Designing a minibinder against the molybdopterin synthase sulfur carrier subunit

This site posed a problem of mixed chemistry: hydrophobic side chains lay among charged groups and exposed loop backbone, so a binder had to cover the former while accommodating the latter. The target was the molybdopterin synthase sulfur carrier subunit of jawed vertebrates. All structures and outcomes below were predicted by computation, and none was measured experimentally.

Target sequence: MCGSVVFFFSRPRSPDRRLFPAQVSVLYFARSAELAGLRCETLSVPRQITSLQLWEEIVKIHPRLAVIRDQVVFAVQQEYVLLGDQLLVLQPGDEVAIIPPISGG

Starting binder: SRIARIYRDLLRIAQIQNASPRRIRRIIRRLRRYLRELRRMARARGFSRAEQELIAEAIALGRIVLRLRRRLLRRRLAQ

Folding the sequences together gives this model.
């Protein structure tokens, strides 16, 4: 689906295989795609991560996304996820959707 | 364009948080109609490459939003 590969952002691999990162597809739509500069990408992230931490990792890569934080719909595995302390257990191939607000008139 | 109007409505629907079960059911029916229409467009001739990409993006968004709304309805009916 997404073609981006992040393998070349090296990090020390843990000897414990329970800490293997998950490669997830991040999907951007409309304003979030404009702010990120692409429609989808694959990210390597910790398998256990809070929803806020995951959002923060994405914003580190795409700082402009910070402007929609308070109104974004953050969907993981096609479920609505509130940004906060909610712990996510991610599997390889999981989808994360960044659905932006509509600019109001 | 029709595709862009559907796309914008999908974004608006995704933001709806406090809706009655009756409204959520209407939304689900609308989402199903949108997806049927978008899938028909995806099979049709005459759309530019850019339009074909937008149709595909709208279908992807619509499937996500439909699942979110169906889960919301189930939770509301279980209360």
């Amino acid at each position: 689906m997404c073609g981006s590969v992040v393998f070349f952002f090296s990090r020390p691999r843990s000897p414990d295989r329970r800490l293997f990162p998950a490669q997830v597809s991040v999907l951007y739509f409309a304003r979030s795609a404009e702010l990120a500069g692409l429609r989808c990408e694959t990210l390597s992230v910790p398998r256990q991560i809070t929803s806020l931490q995951l959002w923060e990792e994405i914003v580190k890569i795409h700082p402009r996304l910070a402007v929609i934080r308070d109104q974004v719909v953050f969907a993981v595995q096609q479920e609505y996820v509130l940004l906060g302390d909610q712990l996510l257990v991610l599997q390889p191939g999981d989808e994360v959707a960044i659905i932006p607000p509509i600019s109001g008139g | 364009s029709r595709i862009a109007r559907i796309y914008r409505d999908l974004l608006r629907i995704a933001q709806i948080q406090n809706a009655s079960p009756r409204r959520i059911r209407r939304i689900i029916r609308r989402l199903r109609r949108y997806l049927r229409e978008l899938r028909r467009m995806a099979r049709a001739r005459g759309f530019s490459r850019a339009e074909q990409e937008l149709i595909a993006e709208a279908i992807a968004l619509g499937r996500i939003v439909l699942r979110l709304r169906r889960r919301l309805l189930r939770r509301r009916l279980a209360q």

The 79-residue binder approached with helices 1 and 3. Helix 1 lay against the target's Phe29, Ala30 and the loop from Pro100 to Ile102. Helix 3 ran from the target's Arg39 across Phe29 and Ile99 to Gln78, Glu79 and Tyr80. Each mutant was made from the parent sequence, meaning the best design up to that point.

For R71Q, the prediction in a word was neutral. In helix 3, the binder's Arg71 had formed a salt bridge with the target's Glu79, whereas uncharged glutamine only grazed that loop. The bridge therefore seemed dispensable, and the parent sequence stood.

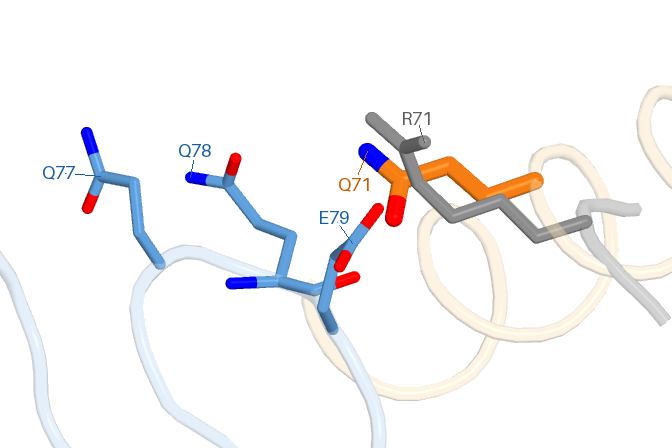
R71Q beside target Gln77, Gln78 and Glu79, with the old side chain gray, the new one orange and target residues blue. These views use one predicted model apiece and draw its polar contacts as dashes; the discussion ignores those that don't recur across predictions.

Q17F brought no appreciable change in predicted binding. In a binder loop, phenylalanine rested against the target's Tyr80, which glutamine had only brushed. Aromatic rings often pair well, but this contact gave no net benefit and was not kept.

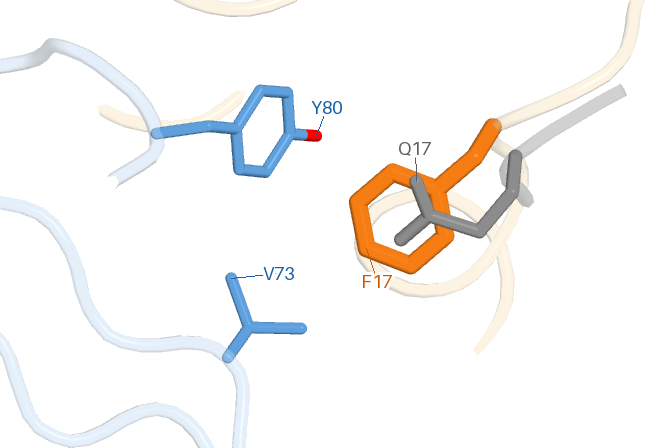
Q17F with target Val73 and Tyr80.

The mutant R71K was classified as neutral for predicted affinity. Lysine preserved the positive charge and the salt bridge to the target's Glu79, which the binder's Arg75 also joined. Position 71 evidently tolerated several long polar side chains, and arginine stayed.

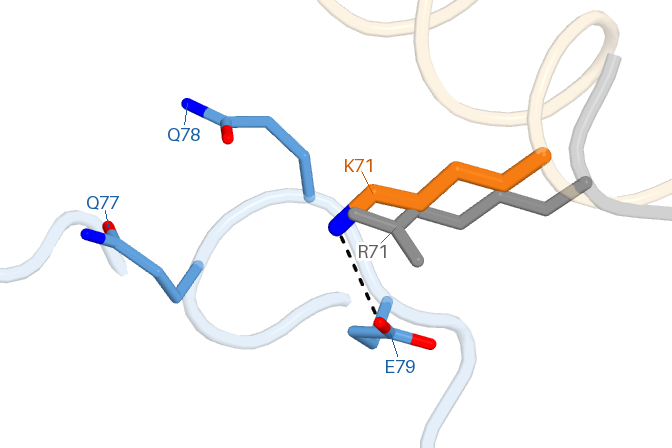
R71K with target Gln77, Gln78 and Glu79.

Relative to the parent sequence, Y7L was predicted to benefit binding. In helix 1, Tyr7 had packed against the target's Phe29 and Ala30 and hydrogen-bonded to the Ala30 backbone. Leucine scarcely reached Ala30, but the binder's Glu57 now bonded to that backbone. Removing the ring may have admitted a better partner. This mutant became the parent sequence.

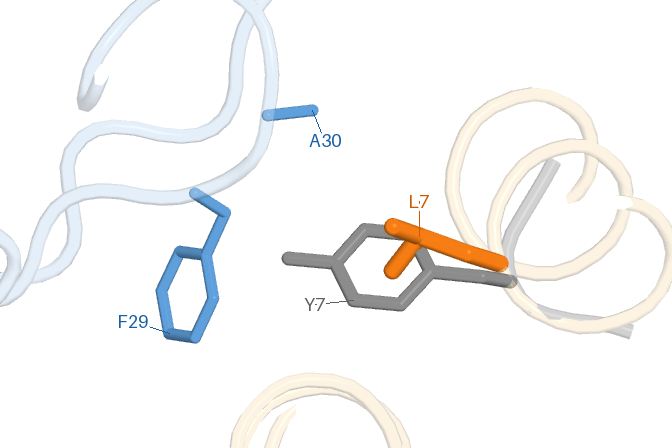
Y7L with target Phe29 and Ala30.

The computation for A14S/R63P gave weaker binding. The binder's Ala14 had made a backbone hydrogen bond to the target's Tyr80, while serine only grazed Val73 and Ile99. Proline lost Arg63's faint contact with the target's Gln78 and, lacking an amide hydrogen, may have disturbed helix 3. Either replacement could have been responsible, and both were dropped.

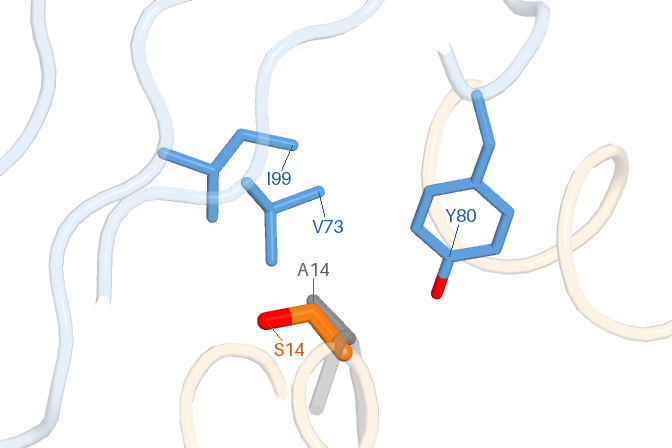
A14S with target Val73, Tyr80 and Ile99.

Introducing L11Y/L54E lowered predicted binding sharply. The binder's Leu11 had rested on the target's Pro100; tyrosine instead reached Phe29, Ala30 and Ile99, hydrogen-bonding to the Ala30 backbone. Glu54 lost leucine's slight touch on the target's Arg39, and the binder's Gln15 lost its bond to the Gln71 backbone. The ring may have fitted poorly, though its effect was not isolated. Neither replacement was kept.

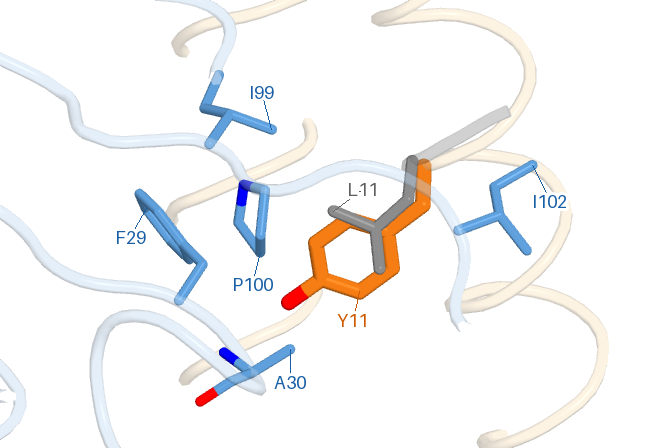
L11Y with target Phe29, Ala30, Ile99, Pro100 and Ile102.

In a word, the prediction for Q15R was better. In helix 1, Gln15 had hydrogen-bonded to the backbone of the target's Gln71. Arginine kept that bond, added one to the Pro100 backbone and packed against Val73, Pro101 and Ile102. Its long aliphatic stem and hydrogen-donating tip plausibly suited this mixture of nonpolar surface and carbonyl groups. Arg15 entered the parent sequence.

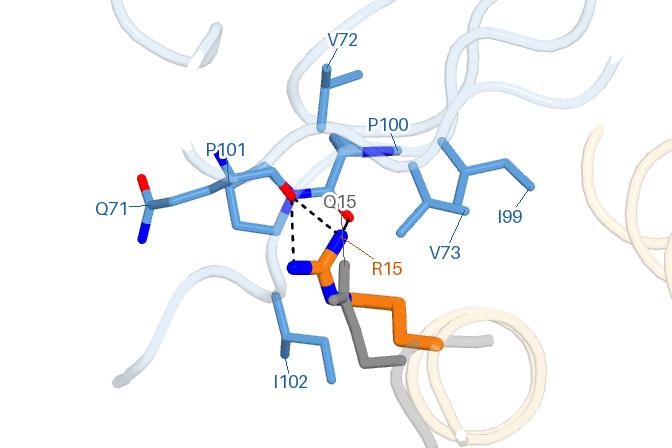
Q15R with target Gln71, Val73, Pro100, Pro101 and Ile102.

L11Q/L61I made a far worse binder in the prediction, and no reliable bound arrangement emerged. The binder's Leu11 had covered the target's Pro100 and Ile102, and Leu61 had covered Phe29 and Ile99. Glutamine added polarity and isoleucine moved a branch closer to the backbone; either might have spoiled the fit. The pair was discarded.

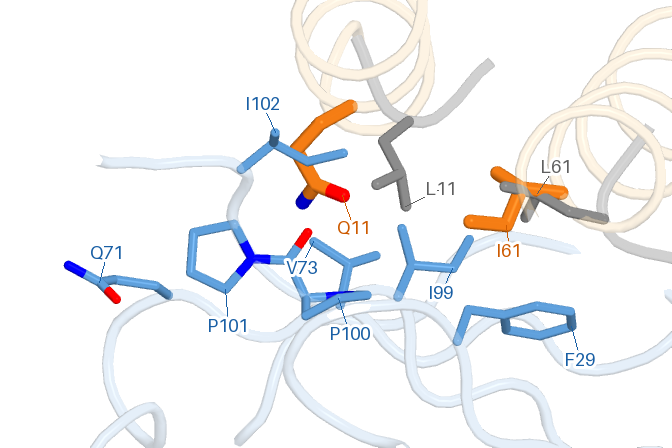
L11Q/L61I with target Phe29, Ile99, Pro100 and Ile102.

The mutant L61N was classed as strongly reducing predicted affinity. Asparagine still touched the target's Phe29 and hydrogen-bonded to Arg39, but left Ile99. The binder shifted, losing its Glu53 salt bridge to Arg39 and its Glu57 bond to the Ala30 backbone. New contacts from binder Arg71 did not compensate. A polar amide apparently could not substitute on this hydrophobic patch, so leucine stayed.

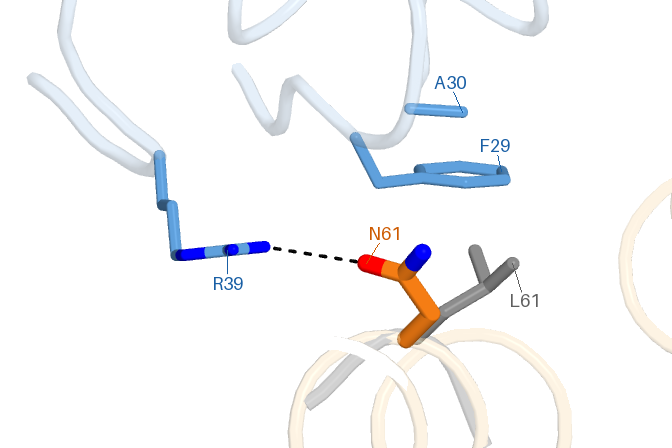
L61N with target Phe29, Ala30 and Arg39, the old binder overlaid on the new pose.

Against the parent sequence, E53I/L61W was predicted to be highly detrimental, and the binder could not be placed with confidence. Isoleucine removed the charge that had paired binder Glu53 with target Arg39, while tryptophan was perhaps too bulky for leucine's place on Phe29 and Ile99. These causes could not be separated, and neither replacement was retained.

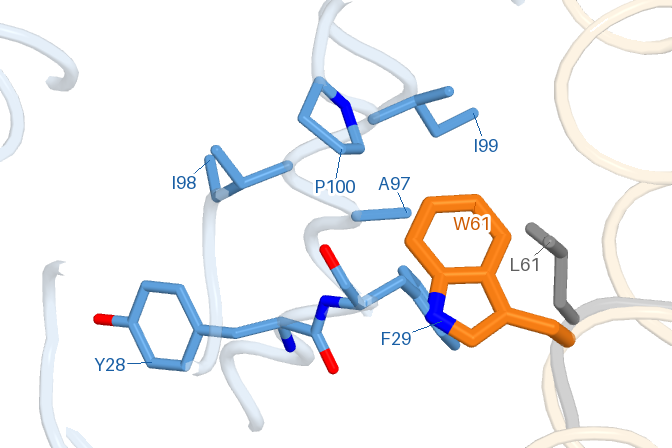
L61W with target Phe29, Ala97, Ile99 and Pro100, the mutant overlaid on the parent's pose.

Tighter binding was computed for A56Q/R67N, both in helix 3. Neither alanine nor glutamine at position 56 touched the target consistently, and Asn67 packed against the target's Gln78 as arginine had. The contacts did not explain the gain, and both replacements joined the parent sequence together.

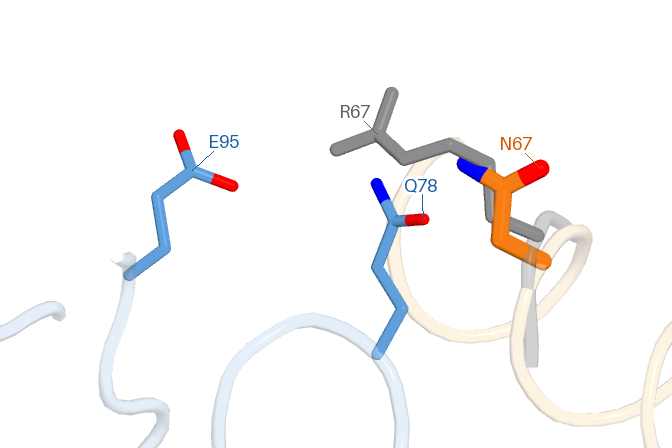
R67N with target Gln78 and Glu95.

Introducing L7Y greatly lowered predicted binding. The restored tyrosine regained its contacts with the target's Phe29 and Ala30, including the backbone hydrogen bond. However, the binder's Glu57 lost its own bond to Ala30, and Leu61 lost contact with Ile99. This supported the inference that Tyr7 competed with helix 3, and Leu7 remained.

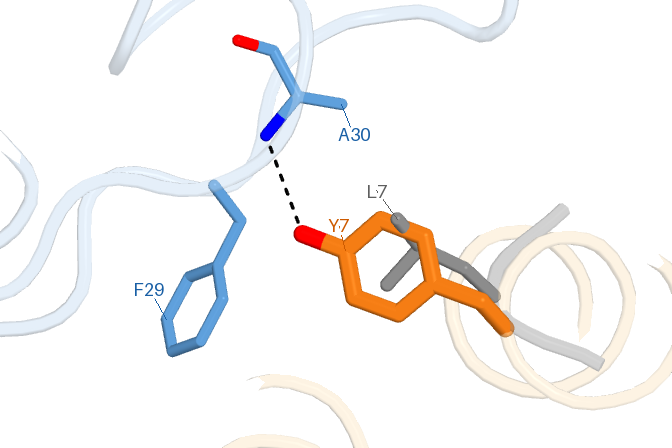
L7Y with target Phe29 and Ala30.

Summed up in a word, the prediction for R15V was worse. Valine, short and unable to hydrogen-bond through its side chain, gave up arginine's bonds to the target's Gln71 and Pro100 backbones and hardly reached Val73. The binder's Arg8 and Ala14 also lost packing. The position seemed to need reach and hydrogen donors, so arginine stayed.

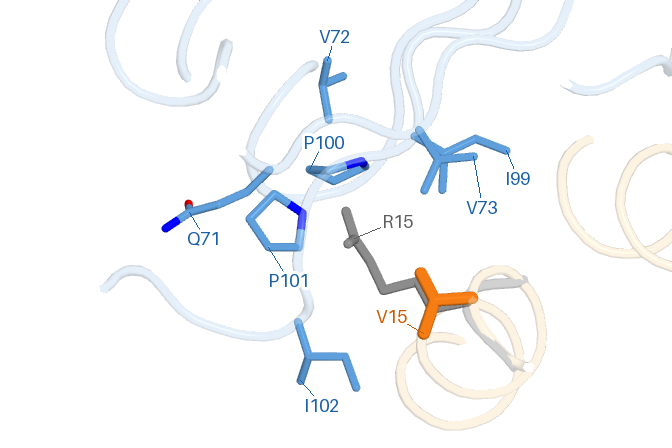
R15V with target Gln71, Val73, Pro100 and Pro101.

R12S/E53Q gave a much poorer predicted binder. Serine in helix 1 barely reached the target's Ile102, on which Arg12 had lain. Gln53 still touched the target's Arg39 but could not form glutamate's salt bridge. Either loss might have mattered, and the mutant was set aside.

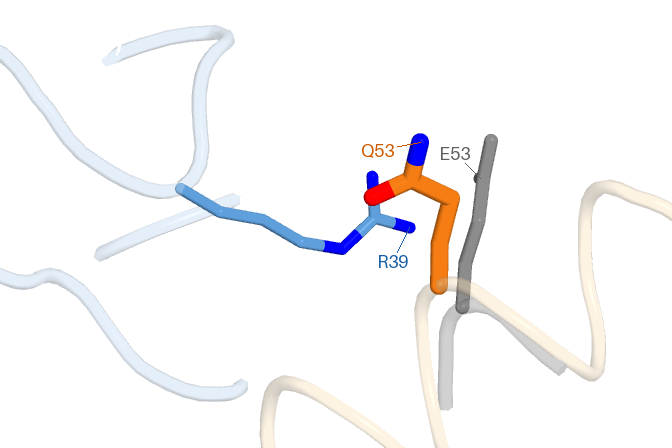
E53Q with target Arg39.

The mutant R45G fell in the neutral class for predicted affinity. This binder loop position had no lasting contact with the target as either arginine or glycine, which probably explained the indifference. The parent sequence was unchanged.

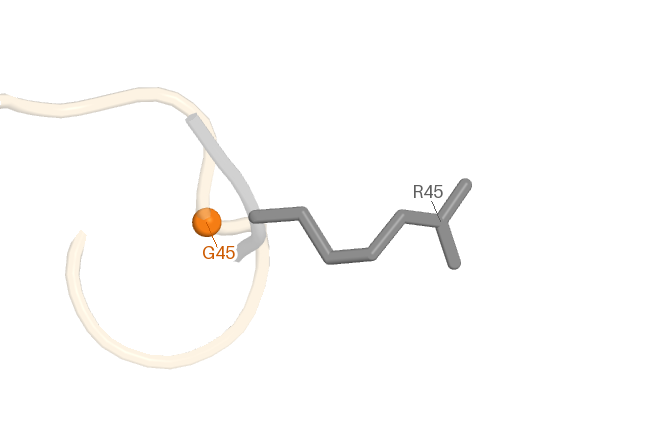
R45G, with no target residue near enough to be drawn.

Compared with the parent sequence, L11A was predicted to be severely detrimental to binding. Leucine had packed on the target's Pro100, whereas alanine's methyl group only skimmed Ile99 and Pro100. This lone replacement suggested that position 11 needed enough nonpolar bulk to fill its place, consistent with the tyrosine and glutamine mutants if shape and polarity also mattered. Leucine stayed.

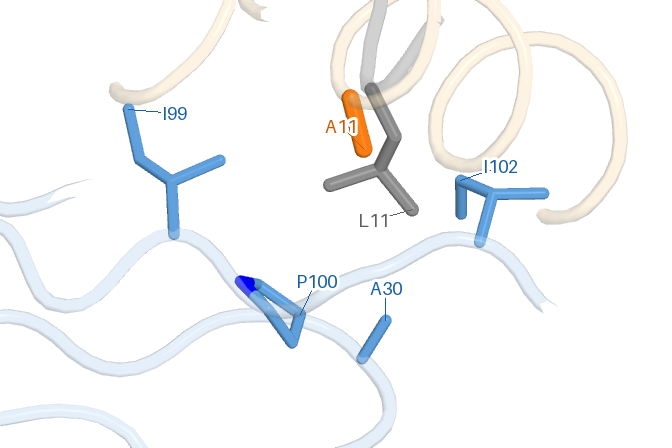
L11A with target Ala30, Ile99, Pro100 and Ile102.

The best design overall carried Y7L/Q15R/A56Q/R67N. It was predicted to bind far better than the starting binder, with a confidently modelled interface.

Final binder: SRIARILRDLLRIARIQNASPRRIRRIIRRLRRYLRELRRMARARGFSRAEQELIQEAIALGRIVLNLRRRLLRRRLAQ

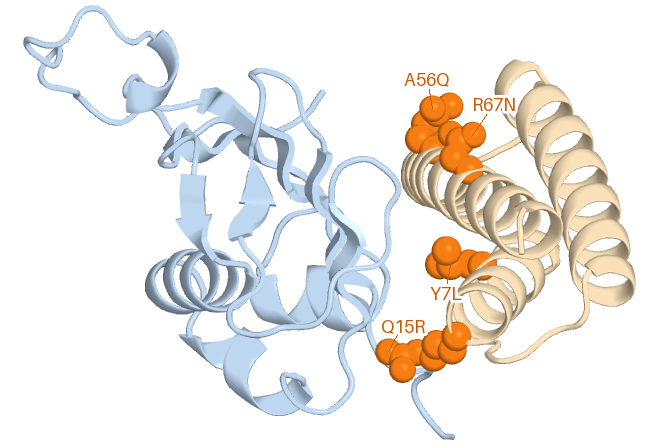
The final complex, with the target pale blue, the binder pale orange and side chains differing from the start as orange spheres.

The predictions favored a hydrophobic center, with binder Leu11 on target Pro100 and Leu61 on Phe29 and Ile99. They favored a long hydrogen donor, Arg15, reaching the target's Gln71 and Pro100 backbones, and leucine at position 7, which apparently left the Ala30 backbone available to binder Glu57. Glu53 facing target Arg39 and Arg12 on Ile102 appeared worth preserving, although neither was tested alone, and Gln56 and Asn67 were favored only as a pair. Binder positions 17, 45 and 71 tolerated the replacements tried. What the predictions advised against was tyrosine at 7, a small side chain at 11, a short hydrophobic one at 15, a polar one at 61 and, less certainly, large rings at 11 or 61 and proline within helix 3.